The target is a phage tail assembly protein from Comamonas.

Target sequence: MTERKHPKFTLEADPTFELPVLIPRLGLPSAEVQVTFKARSPEEMVALDKKFREEKPSDAEAVLEVASGWSLADAFTADNIAAAQAKHPGFAGAVIKAYFREYERVRLGN

Starting nanobody, numbered sequentially rather than by an antibody scheme: EVQLVESGGGVVQPGGSLRLSCVASRIDLNVFSNAWYRQTPGNQRDWLATIKSNGETYYADSVKGRFTVSRDNAKNTVYLQMNSLRPEDTALYYCRDRGYQYWGQGTLVTVSS

All structures and outcomes here come from computation, and no affinity has been measured.

In CDR3, the binder's Y100 rests against the target's A78 and D79 and forms a hydrogen bond with D79. What does Y100I do to this starting design?

Computed binding goes down sharply, so the starting design stays on as the incumbent, the best so far. The variant has no reliable pose from which to read new contacts. Isoleucine is hydrophobic but has neither a flat ring nor a hydroxyl, and this partly polar patch probably needs one or both.

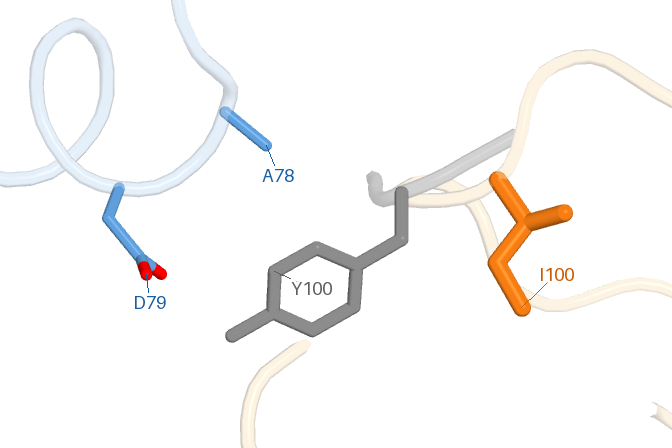
Y100I near the target's A78 and D79, with the old side chain gray, the new one orange and target residues blue. Throughout, dashed lines are the polar contacts of just the one model drawn; the text counts only contacts that most of the models share.

The binder's F32, in CDR1, lies against the target's E61, A78 and A82, while its Y58, in CDR2, leans on the target's K56. How do F32Y and Y58D fare together?

Predicted affinity decreases greatly, and neither edit is kept. The model cannot place the variant with confidence. One edit adds a hydroxyl near two alanines and the other replaces a ring with a short acid. Either could be costly, and this step cannot separate them.

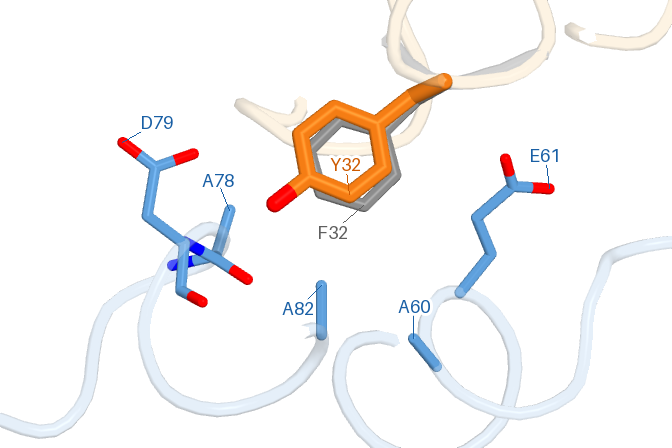
F32Y beside the target's E61, A78 and A82.

S33, in the binder's CDR1, hydrogen-bonds to the target's E61 through both backbone and side chain. What follows from S33D?

The edit is expected to hurt badly and is dropped. No dependable pose emerges, but the chemistry suggests a reason: aspartate is larger than serine and puts a negative charge where a hydroxyl could donate a hydrogen bond to the glutamate.

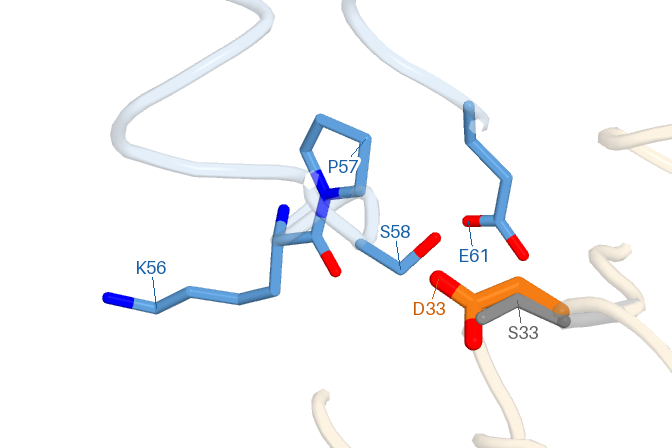
S33D with the target's P57, S58 and E61.

The binder's Q101, in CDR3, touches the target's L64 and hydrogen-bonds to its backbone. How does Q101W compare with the incumbent?

By the model, this variant is far less likely to bind, and glutamine stays. Its position on the target is uncertain. Tryptophan might seem a natural partner for leucine, but its rigid rings may be unable to fit while keeping the backbone hydrogen bond.

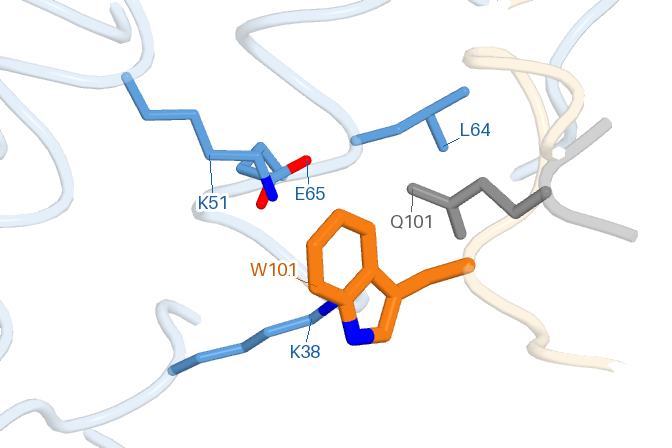
Q101W near the target's L64 and E65.

In CDR2, the binder's T50 makes a hydrogen bond to the backbone of the target's E55. What if T50K is combined with Q101W, which again replaces the glutamine at the target's L64?

The pair is predicted to impair binding severely, leaving the incumbent unchanged. There is no trustworthy pose. Since Q101W is already damaging alone, we learn only that lysine at 50 does not rescue it, despite the acidic residue nearby.

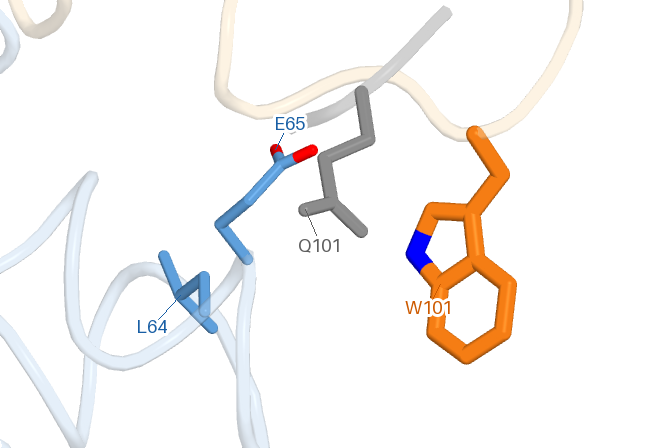
Q101W alongside the target's L64 and E65.

Y58T changes only the binder's CDR2 tyrosine that lies against the target's K56. What is the result?

Computed binding goes down a long way, and the edit is set aside. The model finds no convincing placement. An aromatic face can cover the hydrocarbon stretch of a lysine and attract its charge, whereas threonine keeps a hydroxyl but probably offers too little surface.

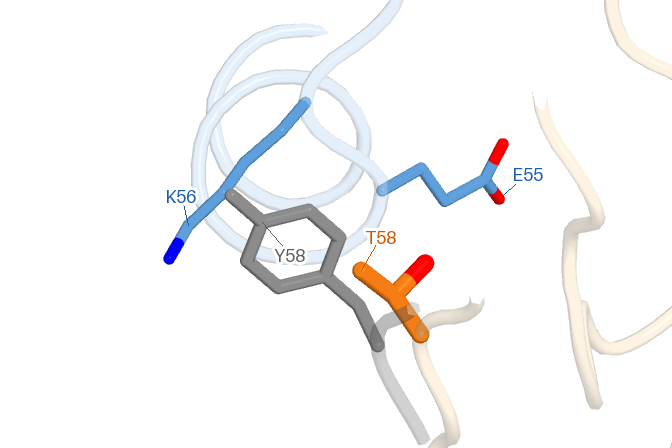
Y58T next to the target's E55 and K56.

What about Y58E, which puts a glutamate in place of the same binder ring at the target's K56?

This edit is expected to hurt greatly and is not retained. Although glutamate could in principle pair with lysine, no credible pose supports such a salt bridge. Opposite charge appears to be a poor substitute for the ring, and the target's E54 and E55 may also repel an added acid.

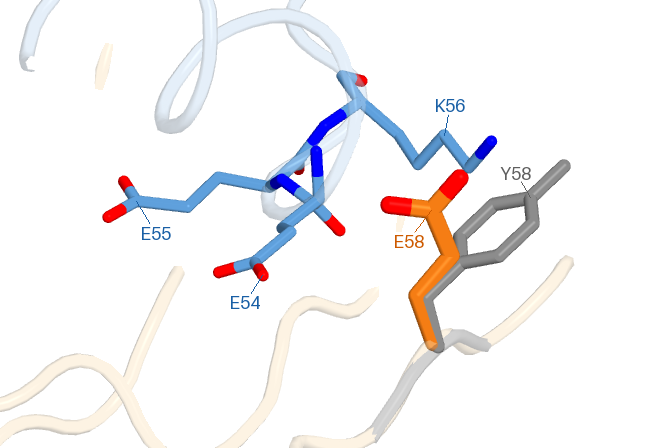
Y58E with the target's E54, E55 and K56.

Y58N replaces the binder's tyrosine at the target's K56 with a neutral amide. Where does that leave the design?

Predicted affinity decreases steeply, with no settled pose, and tyrosine remains. A small alcohol, an acid and an amide have now each given the same result. Their shared feature is the missing ring, which makes lost packing on the lysine the simplest inference.

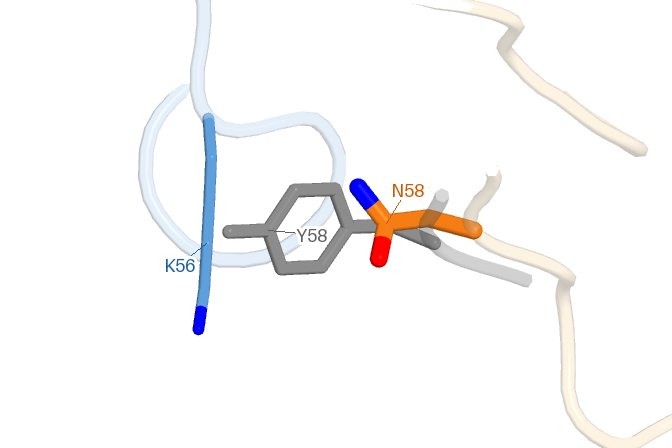
Y58N beside the target's K56.

The binder's R96, in CDR3, sits near the like charge of the target's K51, and its F32 covers the target's E61, A78 and A82. What comes of making F32G and R96Y at once?

The model rates the variant much less likely to bind, so both edits are discarded. It cannot be positioned reliably. Removing the arginine might ease repulsion, but glycine gives up all side-chain packing at 32. The individual effects remain unknown.

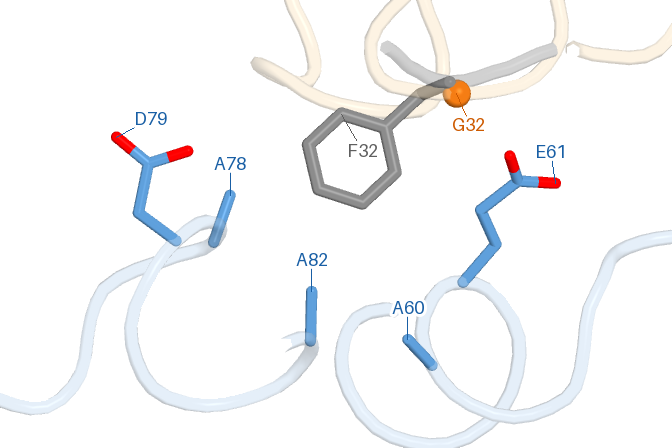
F32G near the target's E61, A78 and A82.

F32L alters the binder's contact with the target's E61, A78 and A82, and T50P replaces the threonine bonded to the target's E55 backbone. How does this combination do?

Computed binding goes down heavily, and the incumbent holds. With no firm pose, the cause is open. Leucine may cover the alanines less well than a flat ring, while proline removes a hydroxyl and could distort the strand leading into the CDR2 loop.

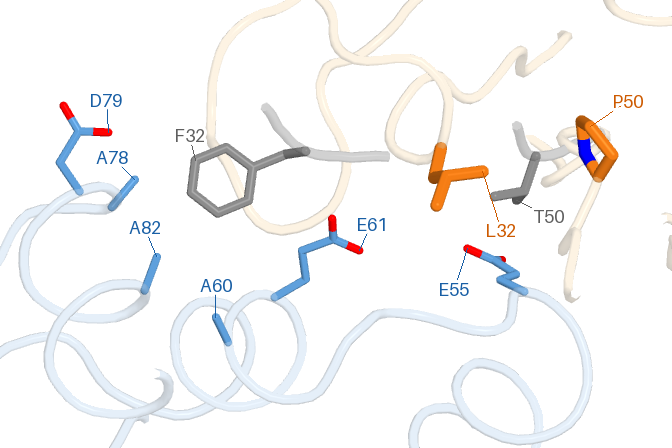
F32L and T50P with the target's E55, E61, A78 and A82.

In CDR2, the binder's K52 hydrogen-bonds to the backbone of K56, in a target loop. What is the effect of K52P?

The edit is predicted to impair binding greatly and goes no further. The modelled placement is unreliable. Proline has neither the reach nor the hydrogen-bond donor to serve a backbone carbonyl, and it may also bend CDR2.

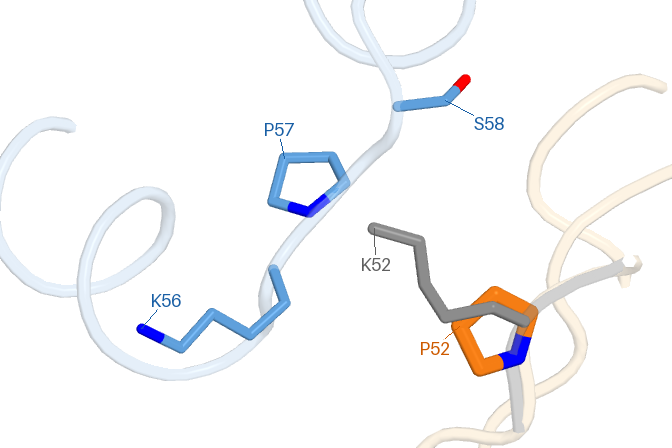
K52P facing the target's K56, P57 and S58.

The binder's G99, in CDR3, only grazes the target's E61, L64 and A78. What happens with G99P?

Predicted affinity decreases by a wide margin, so glycine stays. No clear pose results, and the faint original contacts do not explain so large a loss. Glycine permits backbone angles that proline forbids, so the edit may displace the binder's neighbouring Y100 and Q101.

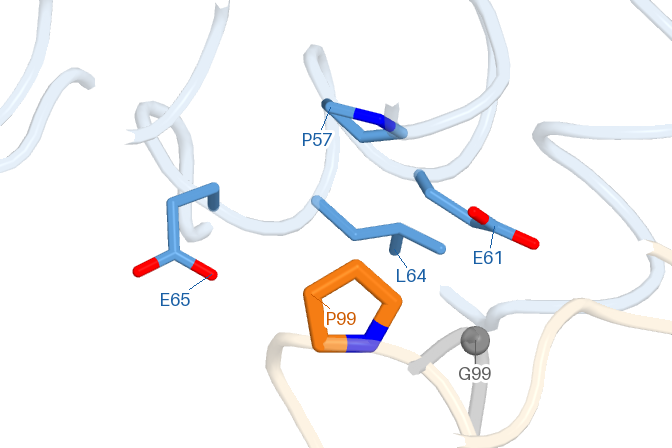
G99P among the target's P57, E61, L64 and E65.

F32R puts an arginine where the binder's phenylalanine meets the target's E61, A78 and A82. How does the model respond?

It finds the variant far less likely to bind, and the edit is dropped. No pose is secure enough to show a salt bridge with the glutamate. The site probably favors a nonpolar ring, since alanines offer nothing to compensate for burying a charge.

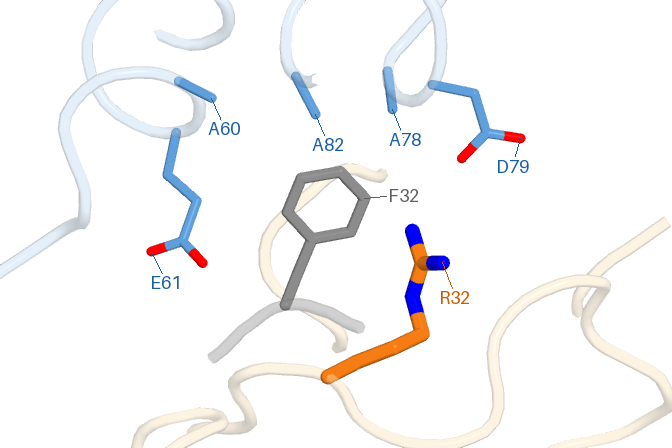
F32R beside the target's E61, A78, D79 and A82.

K52R exchanges the binder's lysine, hydrogen-bonded to the backbone of the target's K56, for another basic residue. What does the exchange bring?

Computed binding goes up, and this variant becomes the incumbent. R52 hydrogen-bonds to the backbone of both K56 and P57 on the target and also lies against K56. Elsewhere, the binder's F32 gains contact with the target's L64. Arginine's broad tip spreads its donors apart, which likely lets it engage adjacent carbonyls in the loop.

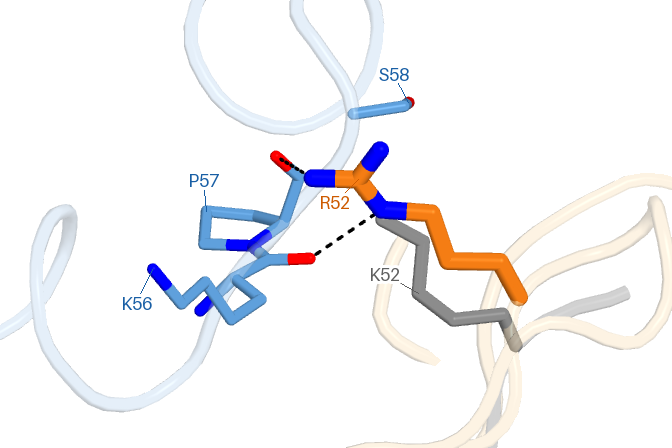
K52R with the target's K56, P57 and S58.

The binder's R98, in CDR3, forms a salt bridge with the target's E55, touches its E61 and sits near the like charge of its K51. The binder's S33 is hydrogen-bonded to that same E61. What do S33H and R98Y do to the new incumbent?

Together they are expected to hurt severely, and neither is carried forward. The variant lacks a dependable pose. Two rings introduced around the same glutamate could crowd it, though the loss cannot be assigned to either edit.

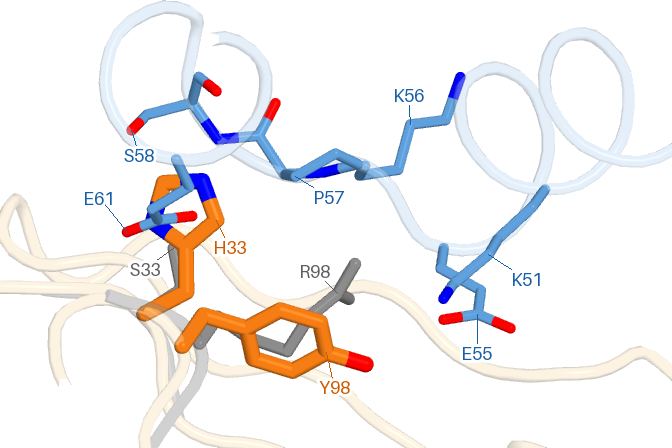
S33H and R98Y near the target's K51, E55, P57 and E61.

In the incumbent, the binder's F32 contacts the target's E61, L64, A78 and A82. What does F32Y do by itself?

Predicted affinity decreases markedly, so phenylalanine is retained. The model gives no assured placement. Only a hydroxyl has been added, which suggests a snug, mostly nonpolar site with no room or partner for it. This edit may also have been enough to account for its earlier result with Y58D.

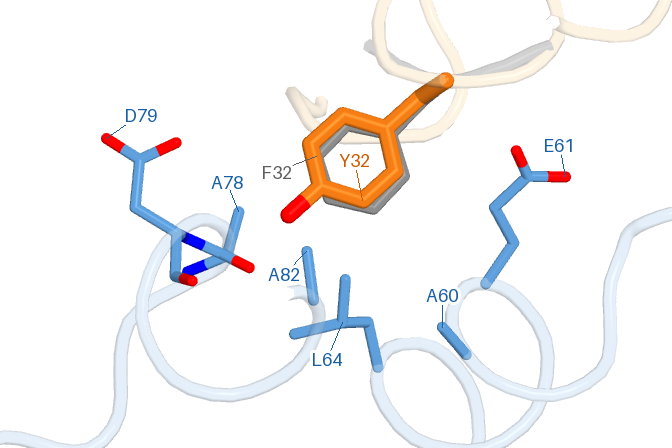
F32Y against the target's E61, L64, A78 and A82.

The binder's D28, in CDR1, has no lasting contact with the target, while its R98 pairs with the target's E55, touches E61 and lies near K51. How do D28N and R98L fare together?

They are predicted to improve binding, and both join R52 in a new incumbent. N28 likewise makes no consistent contact, while L98 nestles against the target's P57 and E61. The salt bridge is gone, but so is the nearness of like charges at K51. Nonpolar packing with less repulsion is a plausible explanation, although neither edit is tested alone and D28N could contribute indirectly.

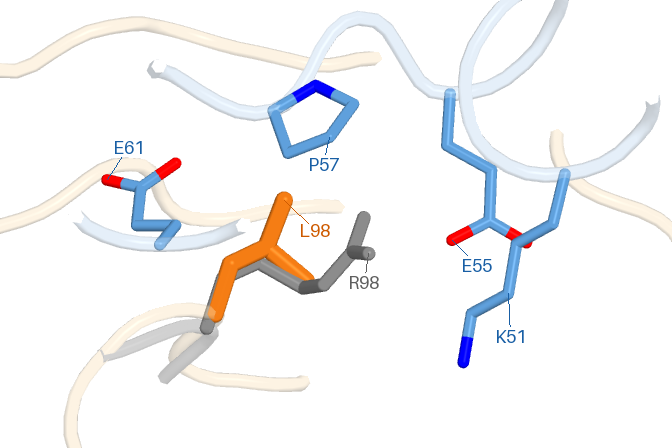
R98L with the target's K51, E55, P57 and E61.

S33R places a positive side chain where the binder's serine hydrogen-bonds to the target's E61. What is the outcome?

Computed binding goes down drastically, and serine stays. No reliable pose is found despite the complementary charge. With aspartate and arginine each costly alone, charge sign cannot be the whole story. The position probably needs a small, neutral donor that lets the binder's backbone approach the glutamate.

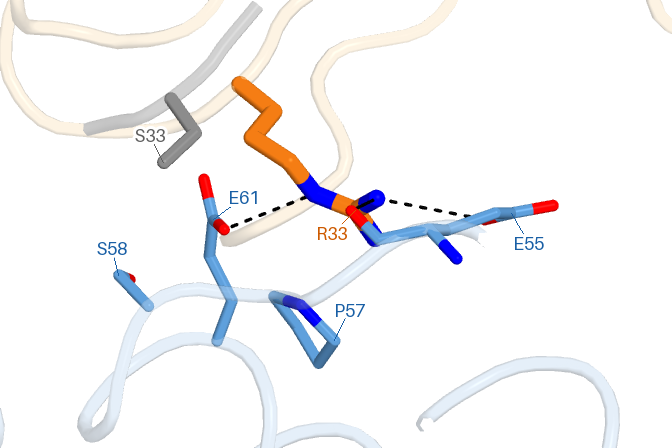
S33R near the target's E55, P57, S58 and E61.

The binder's R52 now hydrogen-bonds to the backbone of the target's K56 and P57 and rests against its S58. What does R52L do?

By the model, the variant is much less likely to bind, so arginine is kept. Its placement is uncertain. Like proline, leucine has no side-chain donor, whereas lysine and arginine do. Hydrogen bonding to the target loop therefore seems to matter more here than hydrophobic bulk.

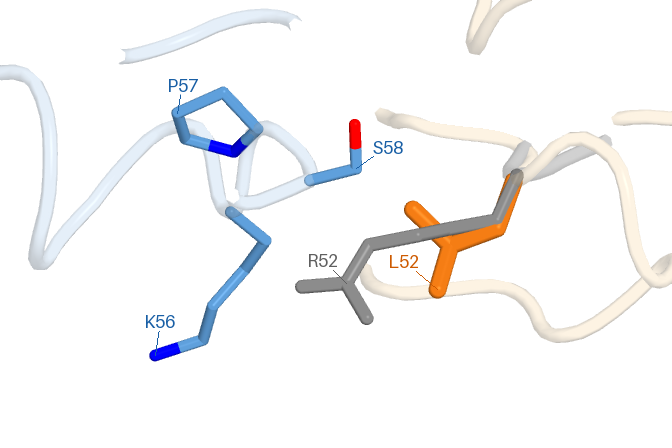
R52L beside the target's K56, P57 and S58.

The best design overall carries D28N, K52R and R98L. It has a confidently modelled interface, and its predicted binding is far better than that of the start.

Final sequence: EVQLVESGGGVVQPGGSLRLSCVASRINLNVFSNAWYRQTPGNQRDWLATIRSNGETYYADSVKGRFTVSRDNAKNTVYLQMNSLRPEDTALYYCRDLGYQYWGQGTLVTVSS

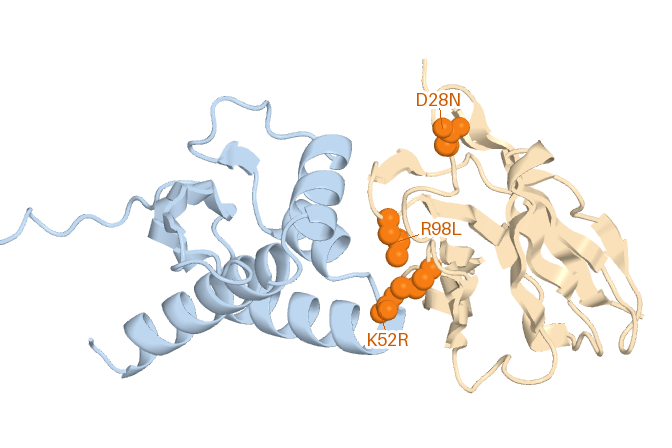
The whole final complex, with the target pale blue, the binder pale orange and side chains that differ from the start as orange spheres.

At the target's K56 to S58 loop, the predictions favor a long hydrogen-bond donor at binder position 52, with arginine ahead of lysine, and a tyrosine ring at 58. Leucine at 98 appears to suit the target's P57 and E61, though it arrives together with D28N. On the target's helices, they favor phenylalanine at 32 over L64, A78 and A82, a small serine at 33 for E61, tyrosine at 100 for A78 and D79, and glutamine at 101 for the L64 backbone. The binder's T50 and its framework Y37 and W47 surround the target's E55 in the model, but none is varied alone.

The predictions argue against a hydroxyl or charge at binder position 32, larger charged residues at 33, nonpolar side chains at 52, tryptophan at 101, proline in place of G99, and loss of the rings at 58 and 100. They give little support to adding a charge simply because an opposite one is nearby: this target seems to favor close packing and well-placed hydrogen bonds, especially to its backbone.